# Side-chain edits in a nanobody against an IS200-like transposase domain

The target was a bacterial transposase IS200-like domain-containing protein, possibly represented here by a single domain.

Target sequence: MSTYRQIHYHIVFSTKNRVPYLEKPHRELLYKYIWGVLKKNRCYLYRIDGTENHIHILIDLHPSVSLANLIKDIKLASSDFIKRENLFPKFTGW

Starting nanobody (VHH): QVQLVESGGGLVRPGGSLRLSCAASGSTSGIQFRGWYRQAPGKQRELVARIFSDGSTRYADSVKGRFTISRDNAKNAVYLQMNSLKPEDTAVYYCNAAVFRGIFTHYWGQGTQVTVSS

Folding the sequences together gives this model.
Amino acid sequence: MSTYRQIHYHIVFSTKNRVPYLEKPHRELLYKYIWGVLKKNRCYLYRIDGTENHIHILIDLHPSVSLANLIKDIKLASSDFIKRENLFPKFTGW
Amino acid sequence: QVQLVESGGGLVRPGGSLRLSCAASGSTSGIQFRGWYRQAPGKQRELVARIFSDGSTRYADSVKGRFTISRDNAKNAVYLQMNSLKPEDTAVYYCNAAVFRGIFTHYWGQGTQVTVSS
């Protein structure tokens, strides 16, 4: 029996103004990148999926990690990745 | 652990064409996308063209309609066909590969000089 509580978080965020920037062929690259961010923050990823205008992420949050800081890190890092790699044309943000 | 070697650079007159080649060797199984960047004297390195593993492509606005990126997976090679060359295309061109093994790592070639001049 575990002596700690497992807390699963379902993180959802959308593109700015829900504009459908996230083209299906390249979503998998974005998901891989976010997985890397989660691993760097010692969080376990159960599932990541989404549509053309938002993303759903199911995780275990590491006890030493602030959820607010994690969400900020994911948004900032993924936005930079998208722009730097020209992954989704005309992407402006979350 | 990916080595990239560019070739095909040179001197060409405005309006001319060049074809750059980039061969990848080493641990290539994790490559997710490839691309070409360029760096002119006194400027920052900029993305020119990218090809993703599904074959889709992206281009910088300044080269659209003139440059074409393509690949030959059997040879682990990517190419950049540069047509209608202009003096502002003068730069060192670098081949790039992005490899995913839990994180993305970019590998770079040593560069090949392209000079467009009368």

The target site comprised helical residues P25, H26, L29, K32, Y33, W35, G36, F81 and E85, together with loop residues N86, L87 and P89. Numbering is sequential along each chain and follows no antibody scheme.

All structures and binding outcomes below were computed, not measured. Each mutant was made from, and compared with, the working design (the best so far), which changed only where stated.

## R50->Y/F100->W

Binder R50 (CDR2) formed a salt bridge and a backbone hydrogen bond with target E85, while F100 (CDR3) lay against target K32 and W35. With both replaced, predicted binding was much worse. No reliable pose emerged. Losing the charge pair may have contributed, but the edits were not separated.

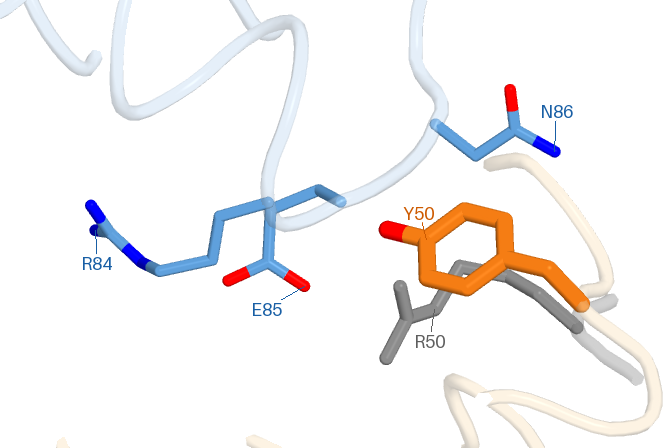
R50->Y overlaid on the earlier pose near target R84, E85 and N86, with the old side chain gray, the new one orange and target residues blue. In every panel, a dashed line is a polar contact in that particular model; only those that persist from model to model count as bonds in the text.

## R34->M/S56->N/A98->F

Binder S56 (CDR2) hydrogen-bonded to target H26; R34 (CDR1) and A98 (CDR3) made no persistent contact. The mutant was predicted to outperform the starting sequence and became the working design.

F98 reached target F81 and E85, N56 rested on target P25, and M34 made no lasting contact. Binder R50 lost its salt bridge, while binder H106 gained packing against target E85. The added aromatic surface plausibly helped, although no edit was isolated.

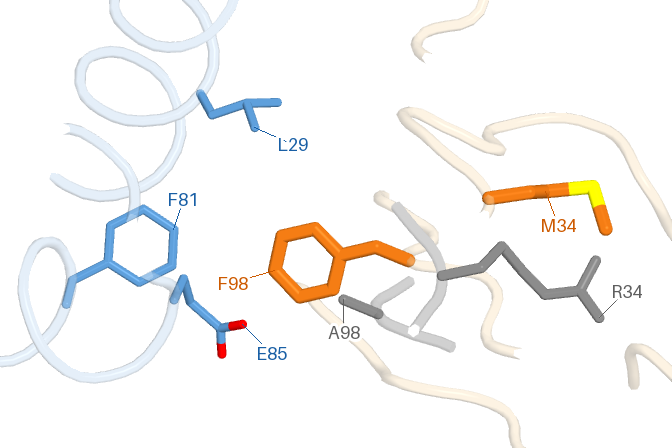
A98->F and R34->M, with target L29, F81 and E85.

## N56->D/G102->S

Binder N56 touched target P25, whereas G102 (CDR3) had no regular partner. The pair made a much looser predicted binder, with no dependable pose. A new charge or reduced loop flexibility could have been responsible.

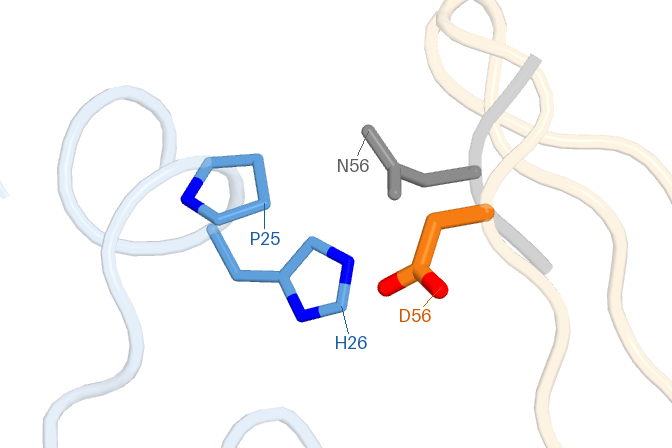
N56->D beside target P25 and H26.

## R58->G/F100->H/F104->Y

Binder R58 (CDR2) hydrogen-bonded to target H26 and the L87 backbone and touched P89. Binder F100 covered target K32 and W35, and F104 (CDR3) met target L29, K32, Y33 and F81. Modelled binding was far poorer, and the complex could not be placed reliably. Removing arginine while making two rings more polar probably disturbed both ends of the interface.

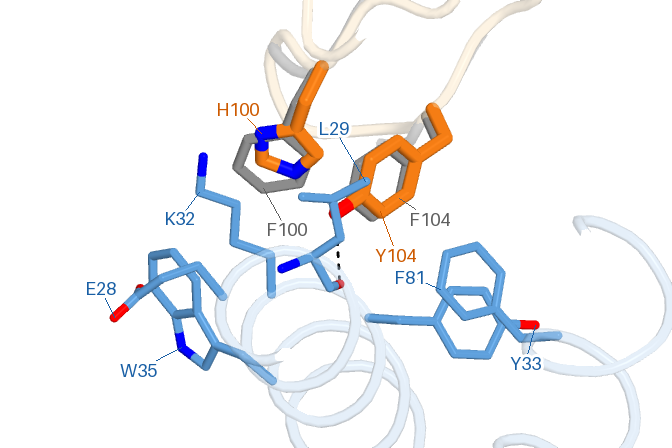
F104->Y and F100->H, with target L29, K32, Y33, W35 and F81.

## F98->S

Binder F98 packed against target F81 and E85. With serine alone substituted, the binder was predicted to fall far behind the working design. No credible pose remained, suggesting that this design relied on the ring's nonpolar bulk, although the starting design had docked with alanine there.

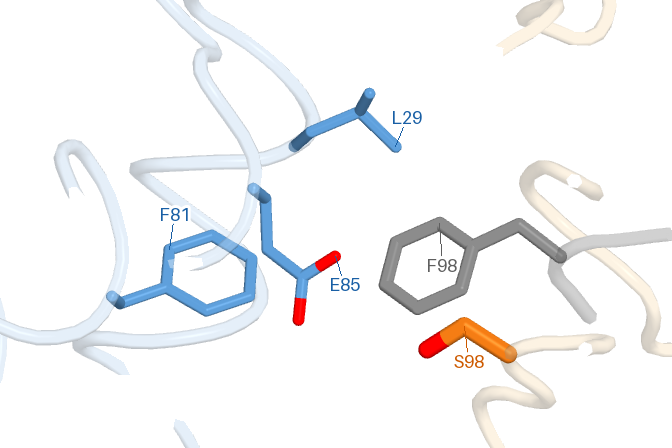
F98->S near target L29, F81 and E85.

## F33->I/F98->Y

Binder F33 (CDR1) contacted target L29, and F98 adjoined target F81 and E85. These edits gave a much weaker predicted binder without a settled pose. Both were conservative, so ring shape at 33 or the absence of a hydroxyl at 98 may have mattered.

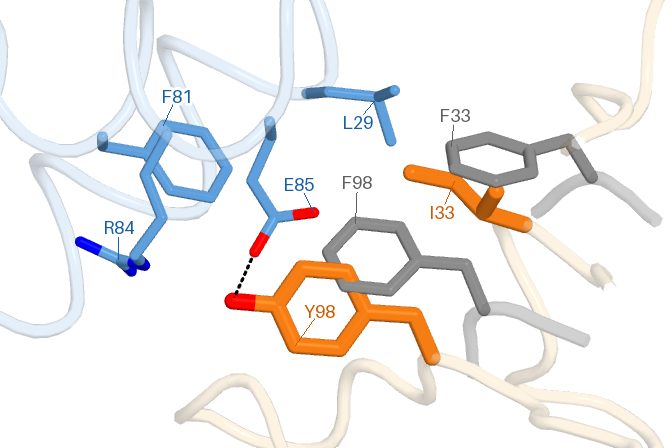
F98->Y and F33->I, with target L29, F81 and E85.

## Q32->W/F100->E/H106->N

Binder Q32 (CDR1) touched target L29 and hydrogen-bonded to K32. Binder F100 lay on target K32 and W35, and H106 (CDR3) hydrogen-bonded to target E85. After these edits, computed binding was far worse and the pose was uncertain. Glutamate probably replaced a ring poorly, even beside a lysine, but its share was unresolved.

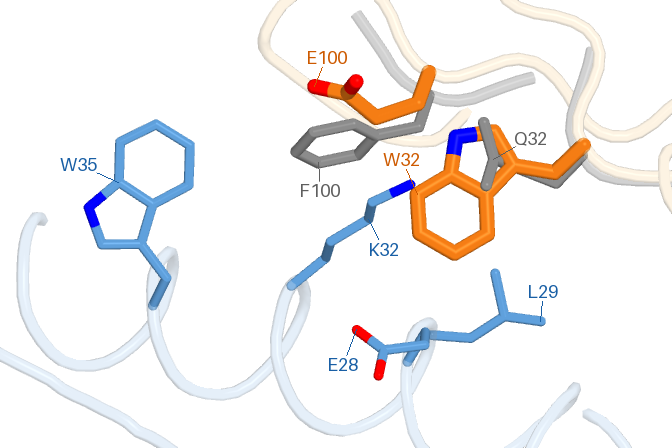
Q32->W and F100->E overlaid on the earlier pose, near target L29, K32 and W35.

## F33->L/R58->K

Binder F33 rested on target L29, while R58 linked target H26 to the L87 backbone. The mutant was predicted to underperform the working design by a wide margin. L33 only grazed target L29. K58 touched target H26 and gained a salt bridge with E23, but lost arginine's hydrogen bonds. Keeping the charge apparently did not suffice, though the lost ring may also have counted.

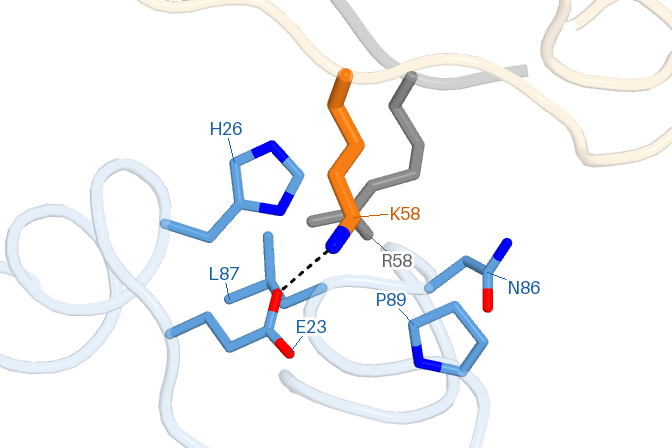
R58->K among target E23, H26, L87 and P89.

## S29->F/N56->S/R58->Q

Binder S29 (CDR1) had no stable contact, N56 met target P25, and R58 engaged target H26, L87 and P89. The combination made a looser predicted binder. F29 found no partner and S56 kept target P25, but Q58 merely brushed H26 and the loop. Binder F33 also left target L29. Glutamine probably lacked arginine's reach and multiple hydrogen-bond donors.

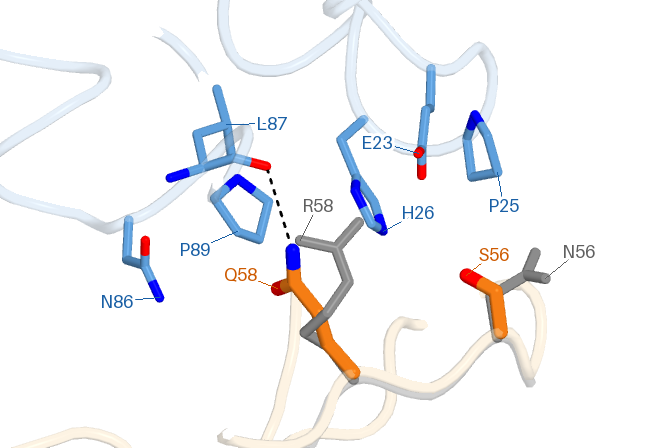
R58->Q and N56->S, with target P25, H26, L87 and P89.

## N56->S/F104->L

Binder N56 lay on target P25, and F104 spanned target L29, K32, Y33 and F81. With these edits, predicted binding was worse. S56 made only marginal contact and L104 lost target K32. Binder R50 regained its salt bridge, but binder F98 and H106 stopped packing on target E85. The smaller side chains probably filled the interface less well.

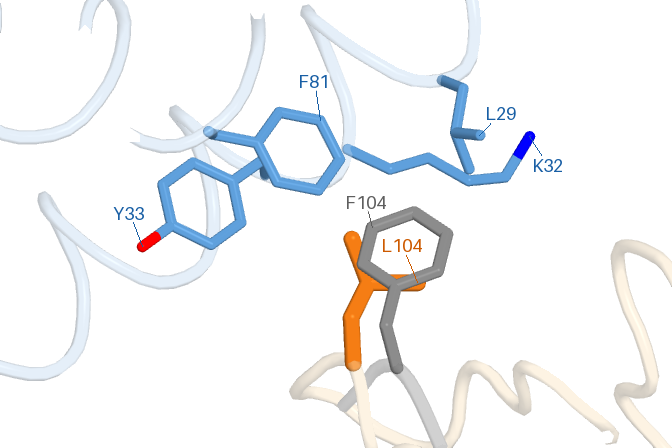
F104->L against target L29, K32, Y33 and F81.

## Q32->E/F100->M/F104->R

Binder Q32 hydrogen-bonded to target K32, which binder F100 and F104 also flanked. The mutant ranked far below the working design in predicted binding and yielded no trustworthy pose. Removing two rings and putting a charge against a largely nonpolar patch probably outweighed any attraction between glutamate and target K32.

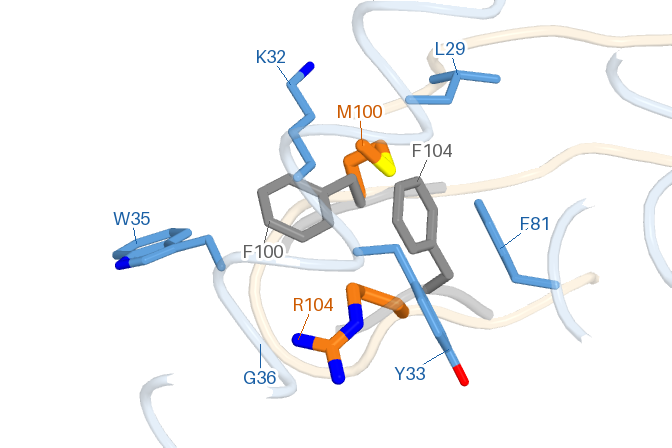
F104->R and F100->M overlaid on the earlier pose, near target K32, Y33, W35 and F81.

## N56->D/F98->W/F104->L

Binder N56 contacted target P25, F98 met target F81 and E85, and F104 covered the adjoining patch around target Y33. Together the edits weakened modelled binding.

D56 shifted to target H26, W98 added target Y33 and a hydrogen bond to E85, and L104 lost target L29. Binder F33 and Y37 gained contacts, but binder R50 and H106 lost their hydrogen bonds to target E85. The larger ring may have displaced its neighbours.

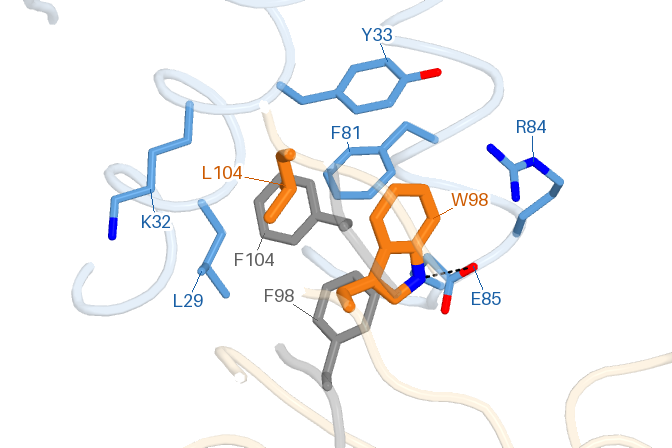
F104->L and F98->W, with target L29, Y33, F81 and E85.

## R58->Q/H106->S

Binder R58 hydrogen-bonded to target H26 and L87, and H106 to target E85. With both shortened, predicted binding deteriorated sharply and no convincing pose was found. Two polar anchors had probably been lost at once.

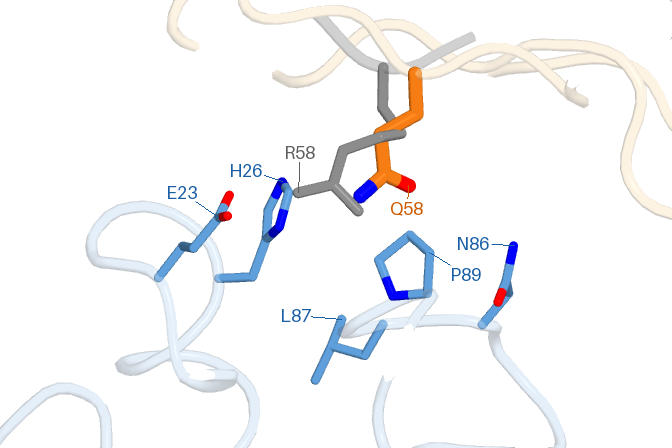
R58->Q near target H26, N86, L87 and P89.

## R58->N/G102->F

Binder R58 bridged target H26 and the loop, while G102 made no sustained contact. This mutant was predicted to underperform the working design. N58 scarcely reached target H26, F102 skimmed target K39, and binder F33 and F52 both lost target L29. Asparagine was presumably too short to maintain the bridge.

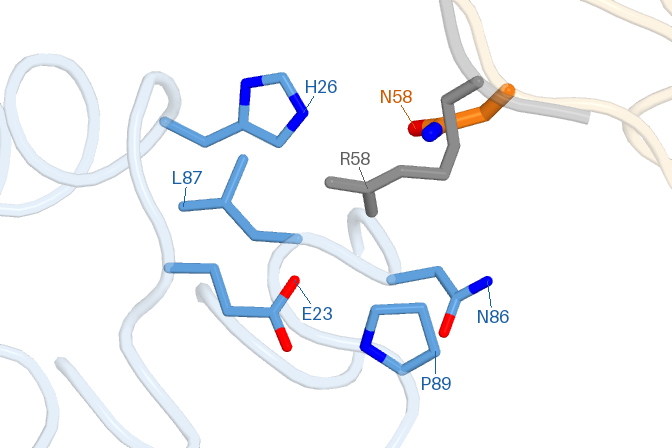
R58->N near target H26, N86, L87 and P89.

## D54->S

Binder D54 (CDR2) had no consistent target contact. Serine made a tighter predicted binder and was carried into the working design. S54 likewise had no partner, so contacts did not explain the gain; an indirect effect of charge or loop shape was possible.

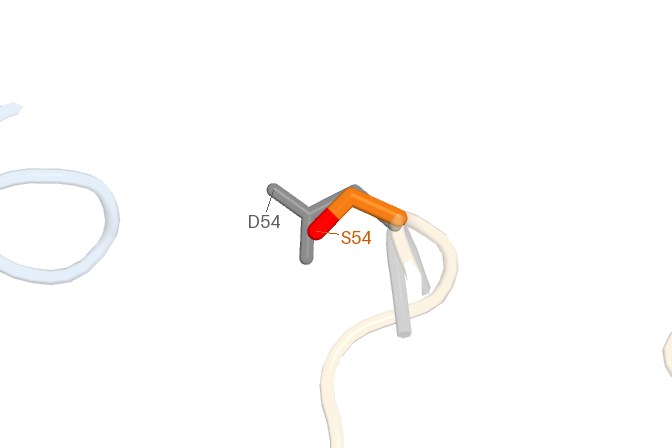
D54->S, with no target residue close enough to be drawn.

## N56->M

Binder N56 packed against target P25. With methionine in place, computed binding was worse. M56 still touched the proline, but binder R58 lost a hydrogen bond to the target N86 backbone. The longer side chain may have disturbed this neighbouring anchor.

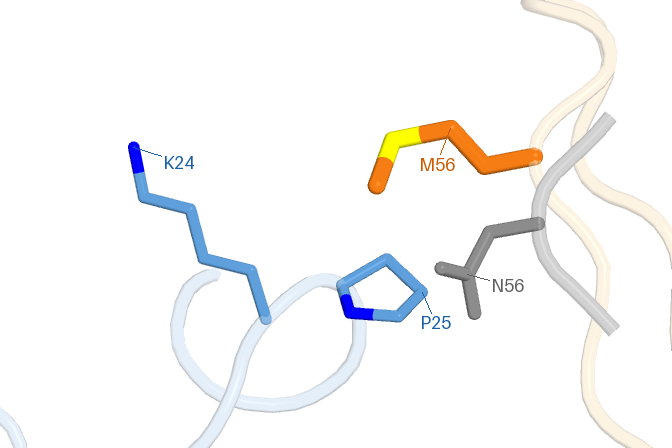
N56->M beside target K24 and P25.

## R50->Y/F100->W

Binder R50 now hydrogen-bonded to target H26 and the E85 backbone, without a salt bridge; F100 still met target K32 and W35. The mutant was predicted to outperform the working design and replaced it.

Y50 both hydrogen-bonded to and packed against target H26, W100 retained phenylalanine's partners, and binder Q32 gained packing on target K32. The same pair had been strongly disfavoured in the starting sequence. The intervening edits may have made the salt bridge dispensable, letting the new rings contribute, although neither was tested alone.

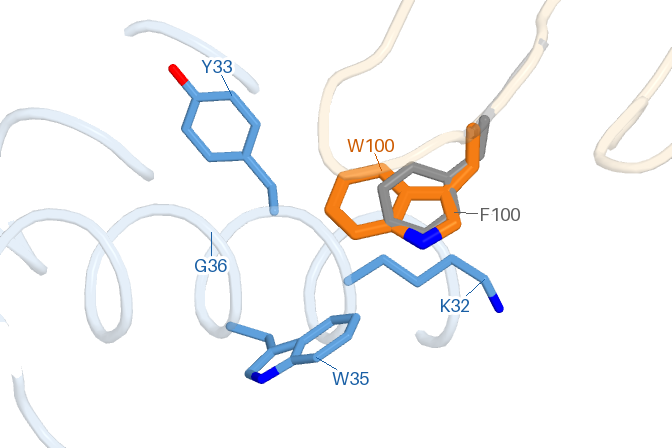
F100->W against target K32, Y33, W35 and G36.

## Final design and site preferences

The best design carried R34->M/R50->Y/D54->S/S56->N/A98->F/F100->W. Its predicted binding was far better than that of the starting nanobody, and its interface was modelled with moderate confidence.

Final sequence: QVQLVESGGGLVRPGGSLRLSCAASGSTSGIQFMGWYRQAPGKQRELVAYIFSSGNTRYADSVKGRFTISRDNAKNAVYLQMNSLKPEDTAVYYCNAFVWRGIFTHYWGQGTQVTVSS

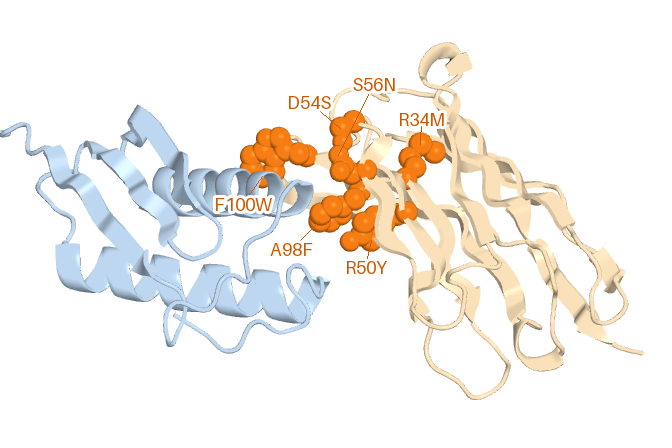
The final complex, with the target pale blue, the binder pale orange and side chains that differ from the start as orange spheres.

The predictions favoured aromatic cover of the target's helical face: binder F33 and F52 on target L29, F98 on F81 and E85, F104 across L29, K32, Y33 and F81, and tryptophan or phenylalanine at 100 on K32 and W35. Around this core they favoured binder R58 linking target H26 to the loop backbone, H106 hydrogen-bonding to E85, Q32 beside K32 and N56 on P25. Serine was preferred to aspartate at binder position 54, and Y50/W100 helped only after the other retained edits.

Serine at 98 and methionine at 56 were each disfavoured alone. Every mutant replacing binder R58, F33 or F104 also fared worse, though always with accompanying edits. Overall, the predictions argued against shrinking or charging the aromatic core, or giving up arginine's backbone hydrogen bonds for a new salt bridge.